Designing a minibinder against carbon monoxide dehydrogenase

The target is carbon monoxide dehydrogenase from Candidatus Marsarchaeota group 1, or possibly one domain of it.

Target sequence: MEITGSYTVSQDISTVISLSSDMTKIAPCLKGVTQVEKLTPENLIGRIKVSVGIVKGTFDLNATVKKLSEDSIELMLILKGTLGTAEGIIVVKASNLQGKTQLTWKGDVELKGLAANIGKSLVEQVSNSLVEEIYKCLFR

Starting binder: SDLTEEEADELYGFVKHLIKQVKKMKGKEKKELLKRLNKLEKYYKIVAEGGSEAFSKDEKKEMKEVKKKLEKALEKVKKSQ

All structures and binding effects here come from computation, and none has been measured.

What does K78R do to the starting design, our first parent? The binder's K78, on helix 3, hydrogen bonds to the backbone of target A116.

Result: The mutation is predicted to be advantageous, and this mutant becomes the parent. R78 rests against A116 and hydrogen bonds to target N117. Arginine's broad guanidinium group offers more hydrogen bond donors than lysine's amine, which probably helps it engage this target helix.

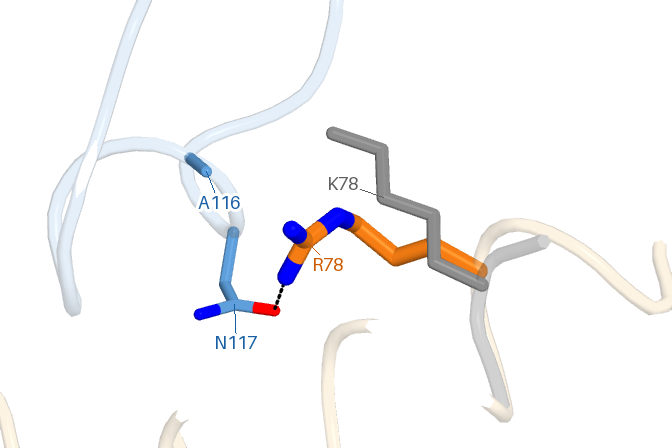
K78R beside target A116 and N117, with the old side chain in gray, the new one in orange and target residues in blue. Each close-up shows one of several predicted models, with close polar atoms joined by dashes; the discussion ignores those that don't recur across predictions.

How does E71D fare? The binder's E71, also on helix 3, lies against target G113 and L114.

Result: The prediction is a damaging one. D71 only grazes L114, and binder K67 loses its hydrogen bond to the backbone of target T82. Binder E10 and F14 gain contacts, but evidently too little to compensate. Aspartate keeps the charge and is one carbon shorter, so reach seems to matter here.

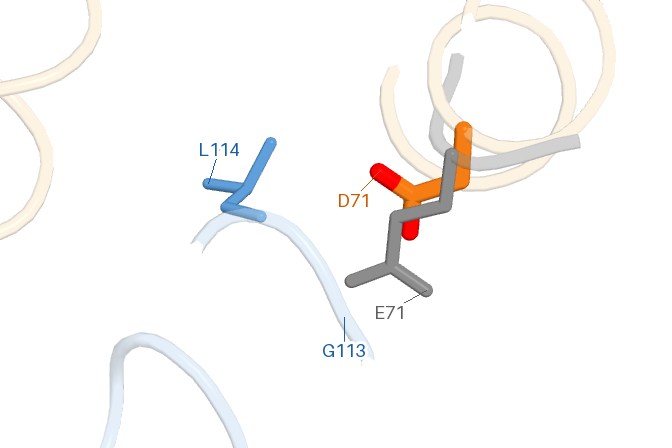
E71D with target G113 and L114.

What about E71Y+R78A? In the parent, E71 meets target G113 and L114, while R78 meets target A116 and N117.

Result: The pair is predicted to be severely damaging, and the mutant cannot be placed reliably on the target. Alanine cannot make arginine's hydrogen bond, and tyrosine may fit poorly at 71, but either change could be responsible.

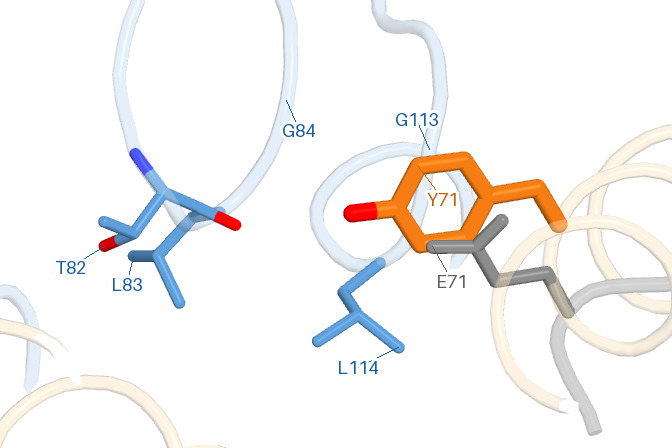
E71Y with target T82, L83, G84, G113 and L114.

What happens with Q21K? The binder's Q21, on helix 1, just brushes target N117.

Result: This is predicted to be tolerated, with no clear gain, so the parent stays. K21 hydrogen bonds to the backbone of N117. An exposed hydrogen bond may be worth little because both partners must give up water to form it.

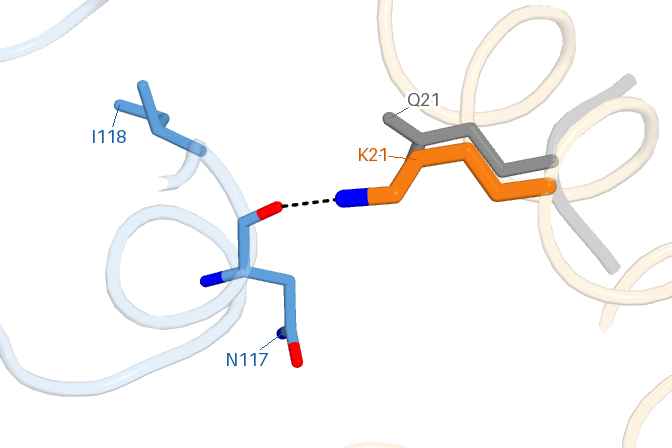
Q21K with target N117 and I118.

What is the effect of L3P+F14M? The binder's L3, in the N-terminal loop, lightly touches target T82. F14, on helix 1, sits against the target's hydrophobic I54, L83, L114 and I118.

Result: Together they are predicted to be advantageous, and both pass into the new parent. P3 makes no lasting target contact, and M14 nestles against L83 and I118. Along helix 1, E7 gains a hydrogen bond to target T82, E10 gains one to T58, and L11 reaches L83. On helix 3, K67 lets go of target L114 and E71 of G113. Flexible methionine may let helix 1 settle more closely than a rigid ring did, although the proline's share is unknown.

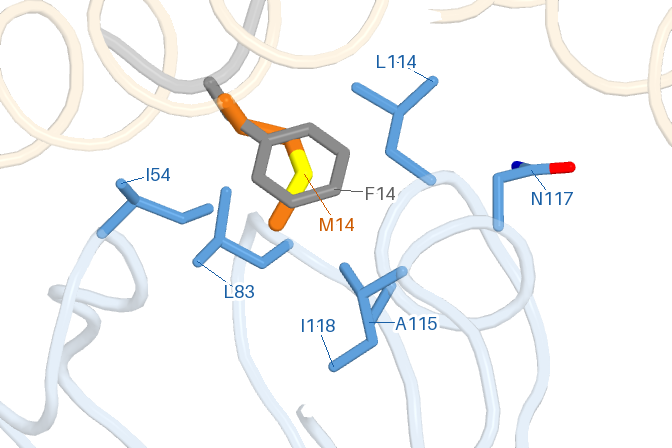
F14M with target I54, L83, L114, A115, N117 and I118.

How does the binder respond to R36E+R78E? R36, on helix 2, has no regular contact with the target. R78 touches target A116 and N117 and hydrogen bonds to the latter.

Result: A strongly damaging effect is predicted. E78 keeps only the A116 contact, and binder E7 and E10 lose their hydrogen bonds to target T82 and T58, although binder E71 and E75 pick up G113. The loss at N117 is a plausible cause, but the two charge reversals cannot be separated.

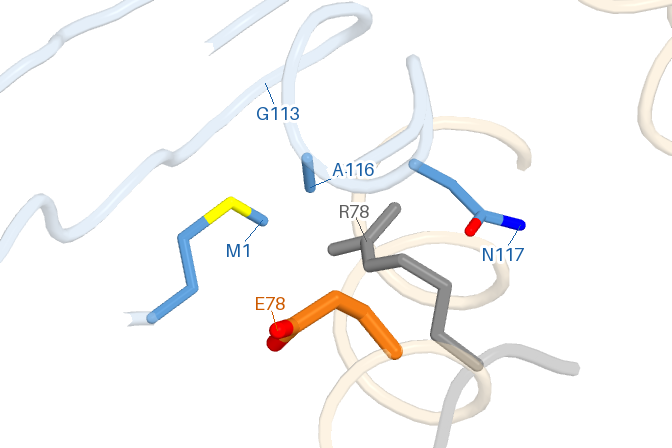
R78E with target M1, G113, A116 and N117.

What does E71D do in the current parent? Here the binder's E71 leans on target L114 alone.

Result: In this background it is predicted to be very damaging. D71 hardly reaches L114. Binder L18 and L70 also lose L114, and L11 loses target L83, while M14 and K67 move onto L114. Glutamate's extra methylene may help seat the binder against this leucine, and aspartate's lower helix propensity could add to the cost.

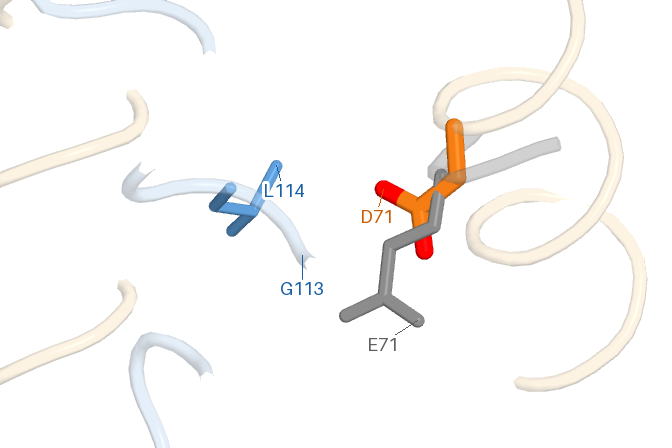
E71D with target G113 and L114.

What follows from E7L+E10D? The binder's E7 hydrogen bonds to target T82. E10 lies along target K56 and G57 and hydrogen bonds to both the backbone and side chain of T58.

Result: This combination is predicted to be highly damaging, leaving no trustworthy bound arrangement. Leucine's side chain cannot hydrogen bond, and aspartate may fall short of T58. Disturbing both polar anchors could explain the outcome, though neither is isolated.

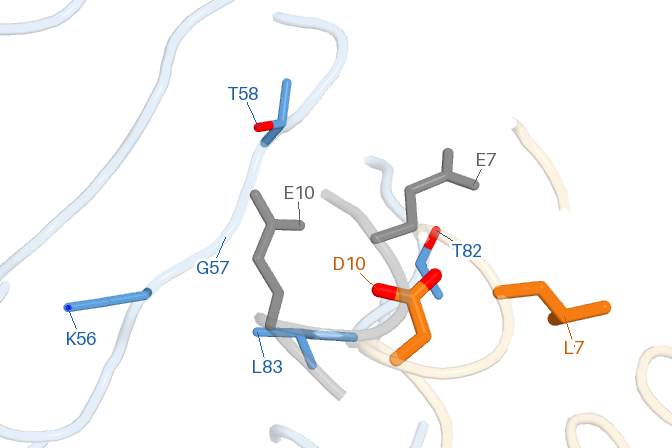
E7L+E10D, overlaid on the parent's pose, with target K56, G57, T58, T82 and L83.

Does D2E make a difference? The binder's D2 sits in the N-terminal loop, with no persistent target contact.

Result: The swap is predicted to be neutral and is not kept. E2 also stays clear of the target, and its charge is unchanged.

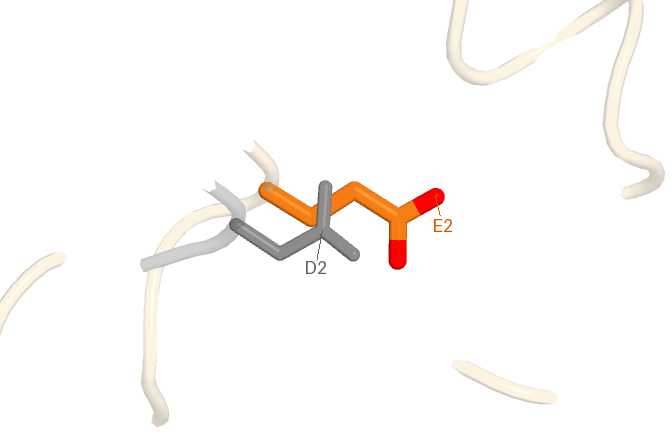
D2E, with no target residue near enough to show.

What about L11T? The binder's L11, on helix 1, presses against target T82 and L83.

Result: Threonine is predicted to be damaging here. T11 only skims target T82, L83 and L114, and binder E7 loses its hydrogen bond to T82, though E10 adds contact with T58. A smaller, more polar side chain probably covers L83 less well, and its branching near the backbone is less suited to a helix.

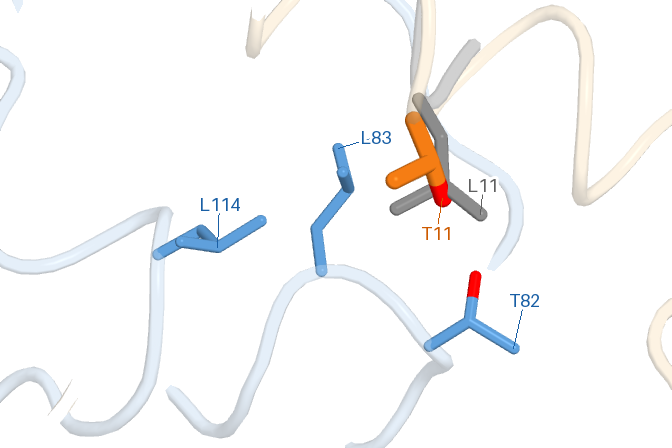
L11T with target T82, L83 and L114.

How does A73G fare? The binder's A73 is on helix 3 and does not consistently touch the target.

Result: The mutant is predicted to bind about as well as the parent, which is retained. G73 makes no lasting contact either. Glycine usually weakens helices, but no such cost is apparent here.

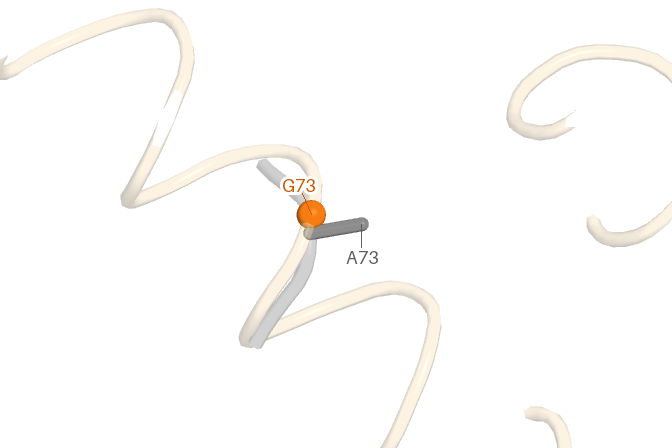
A73G, with no target residue close enough to draw.

What does H17F change? The binder's H17, on helix 1, touches target I54.

Result: Phenylalanine is predicted to be advantageous and joins the parent. F17 keeps I54 and adds target V55, I118 and L122. Binder M14 gains target L114, while L18 and L70 lose it. The side chains around F17 are all hydrophobic, so a nonpolar ring likely suits them better than histidine, whose nitrogens prefer water or a hydrogen bond partner.

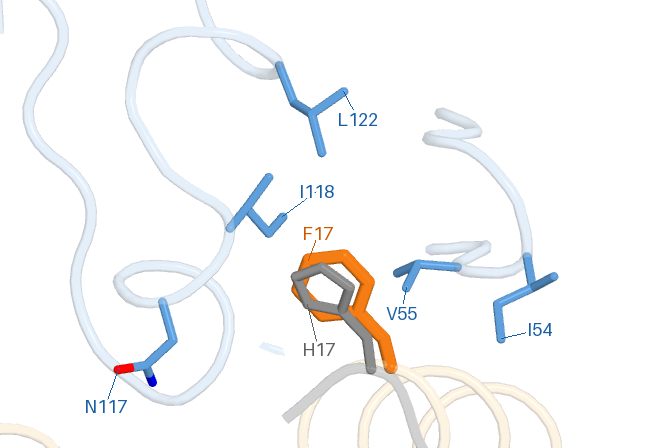
H17F with target I54, V55, N117, I118 and L122.

What happens with L74A? The binder's L74, on helix 3, lies against target N117.

Result: The predicted effect is heavily damaging. A74 scarcely meets N117, and binder R78 loses both its packing and its hydrogen bond there. Binder L70 regains target L114, to little avail. Leucine's bulk seems to support N117 where arginine can reach it, showing how a hydrophobic side chain can matter beside a polar one.

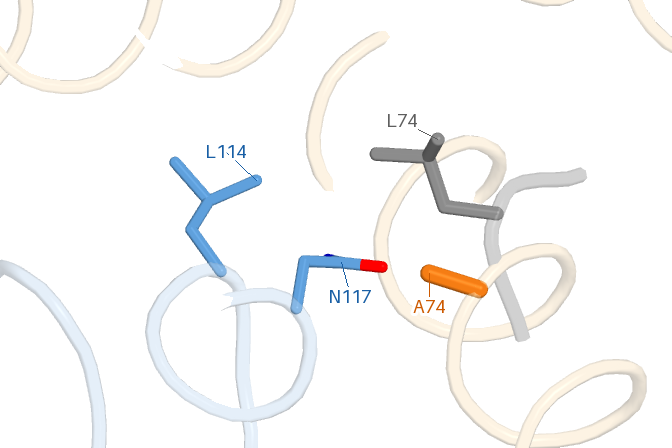
L74A with target L114 and N117.

What is the effect of D2E+V66I? Neither D2, in the binder's opening loop, nor V66, on helix 3, has a regular partner on the target.

Result: The pair is predicted to be tolerated, without a benefit, and is left behind. Both changes are conservative, and both new side chains stay out of the interface.

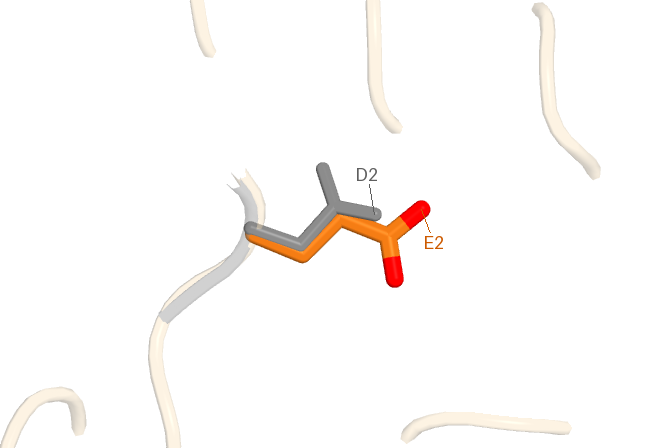
D2E, with no target residue within drawing range.

How about E7Y+L11F? The binder's E7 touches and hydrogen bonds to target T82, while L11, one helical turn away, covers T82 and L83.

Result: The modelled outcome is severely damaging, with no dependable placement of the binder. Two aromatic rings may crowd the target's T82 loop, but without a reliable structure or either mutation alone, that remains a guess.

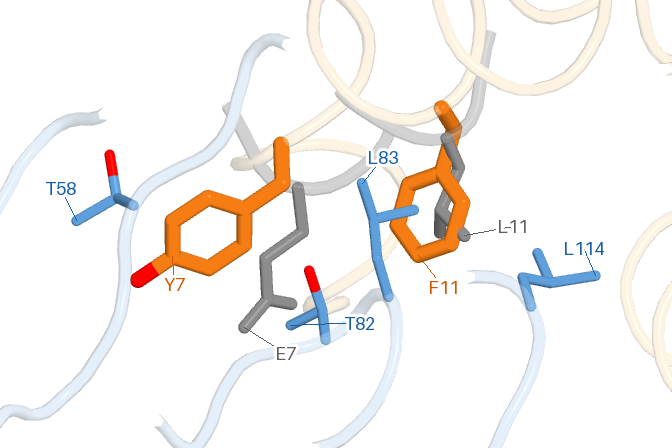
E7Y+L11F with target T58, T82, L83 and L114.

What does Q21K do now that F17 is present? In this parent, the binder's Q21 has no stable contact with the target.

Result: Again it is predicted to be tolerated, and it is not adopted. K21 hydrogen bonds to the backbone of target N117, binder L18 and L70 regain target L114, and K67 bonds to the backbone of T82. The contacts do not explain why these additions bring no clear gain.

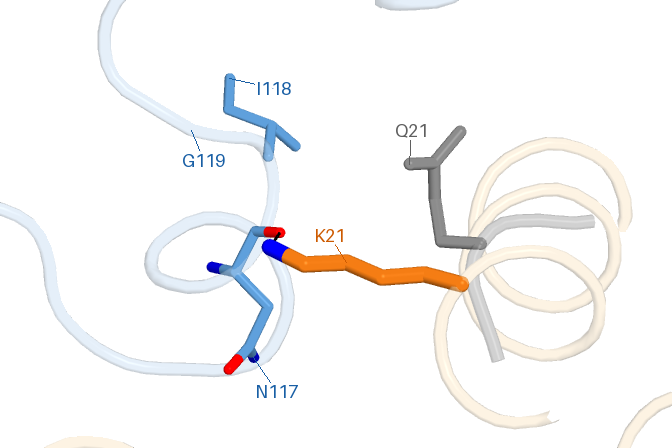
Q21K with target N117, I118 and G119.

Does K35N matter? The binder's K35, on helix 2, makes no sustained target contact.

Result: Predicted binding is essentially unchanged, and the parent stands. N35 is also outside the interface, which probably explains why the lost charge goes unnoticed.

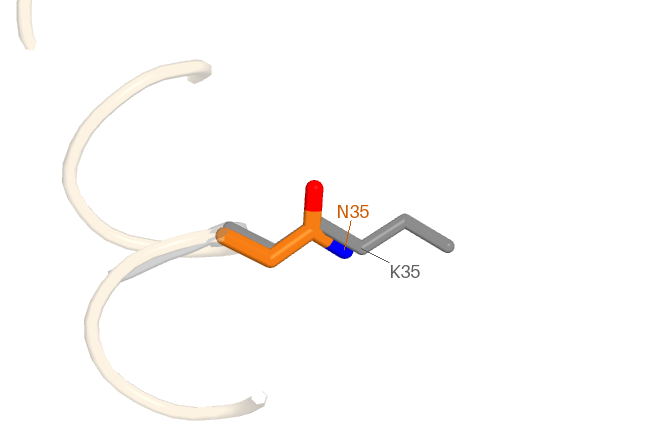
K35N, with no target residue near enough to include.

What comes of E7Q? The binder's E7 rests on target T82 and hydrogen bonds to it.

Result: Glutamine is predicted to be tolerated but no better, so E7 stays. Q7 preserves both interactions, and binder E10 gains contact with target L83. Length and hydrogen bonding therefore seem to count for more here than negative charge.

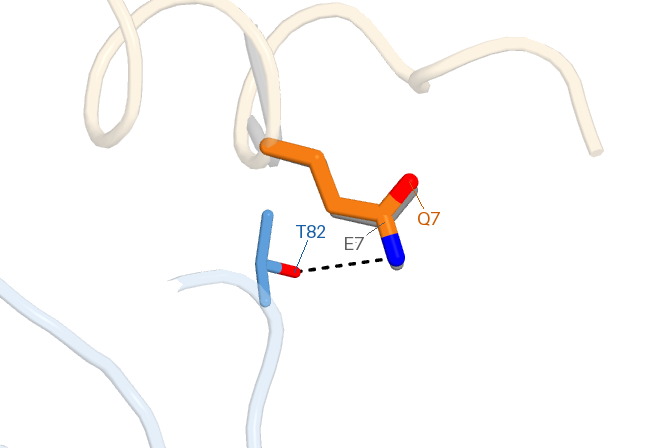
E7Q with target T82.

What does R78K do? The binder's R78 lies against target A116 and N117, with a hydrogen bond to N117.

Result: Going back to lysine is predicted to be damaging. K78 returns to the backbone of A116 and gives up N117. Binder F17 loses target V55 and L122, while K67 gains L114. Both side chains are positive, so arginine's advantage likely lies in its shape and hydrogen bonding.

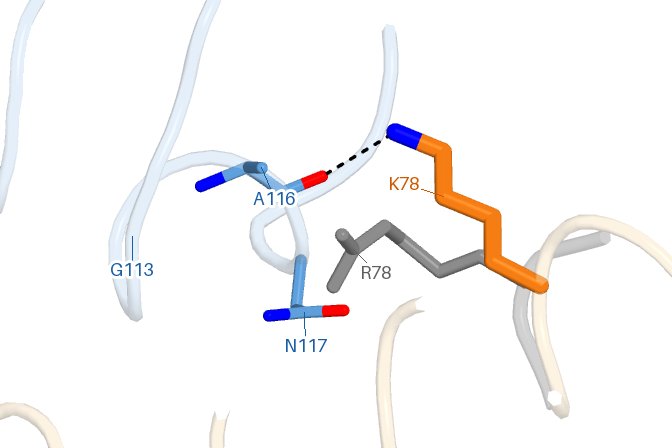
R78K with target G113, A116 and N117.

The best design overall carries L3P+F14M+H17F+K78R. It is predicted to bind far better than the starting design, with a confidently modelled interface.

Final binder: SDPTEEEADELYGMVKFLIKQVKKMKGKEKKELLKRLNKLEKYYKIVAEGGSEAFSKDEKKEMKEVKKKLEKALEKVRKSQ

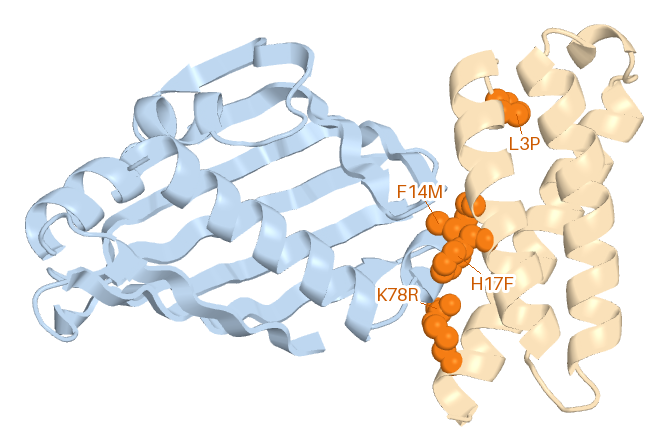
The final complex, with the target in pale blue, the binder in pale orange and side chains that differ from the start as orange spheres.

For this target, the predictions favor a hydrophobic center on binder helix 1 with polar anchors on either side. Position 17 prefers phenylalanine to histidine against target I54, V55, I118 and L122. Position 11 prefers leucine to threonine against T82 and L83. Methionine at 14 fits among L83, L114 and I118, although its predicted benefit was seen only together with P3. At the polar edge, position 7 takes glutamate or glutamine to hydrogen bond with target T82, and glutamate at 10 reaches T58.

On helix 3, the predictions favor glutamate at 71 against target L114, leucine at 74 against N117, and arginine at 78 to touch A116 and hydrogen bond to N117. Binder positions 2, 21, 35, 66 and 73 accept the changes tried but gain nothing clear from them.

The changes to avoid are smaller side chains at binder positions 11, 71 and 74, and lysine in place of R78. The predictions also disfavor leucine at 7 with aspartate at 10, aromatic rings at both 7 and 11, and both double mutants that remove R78.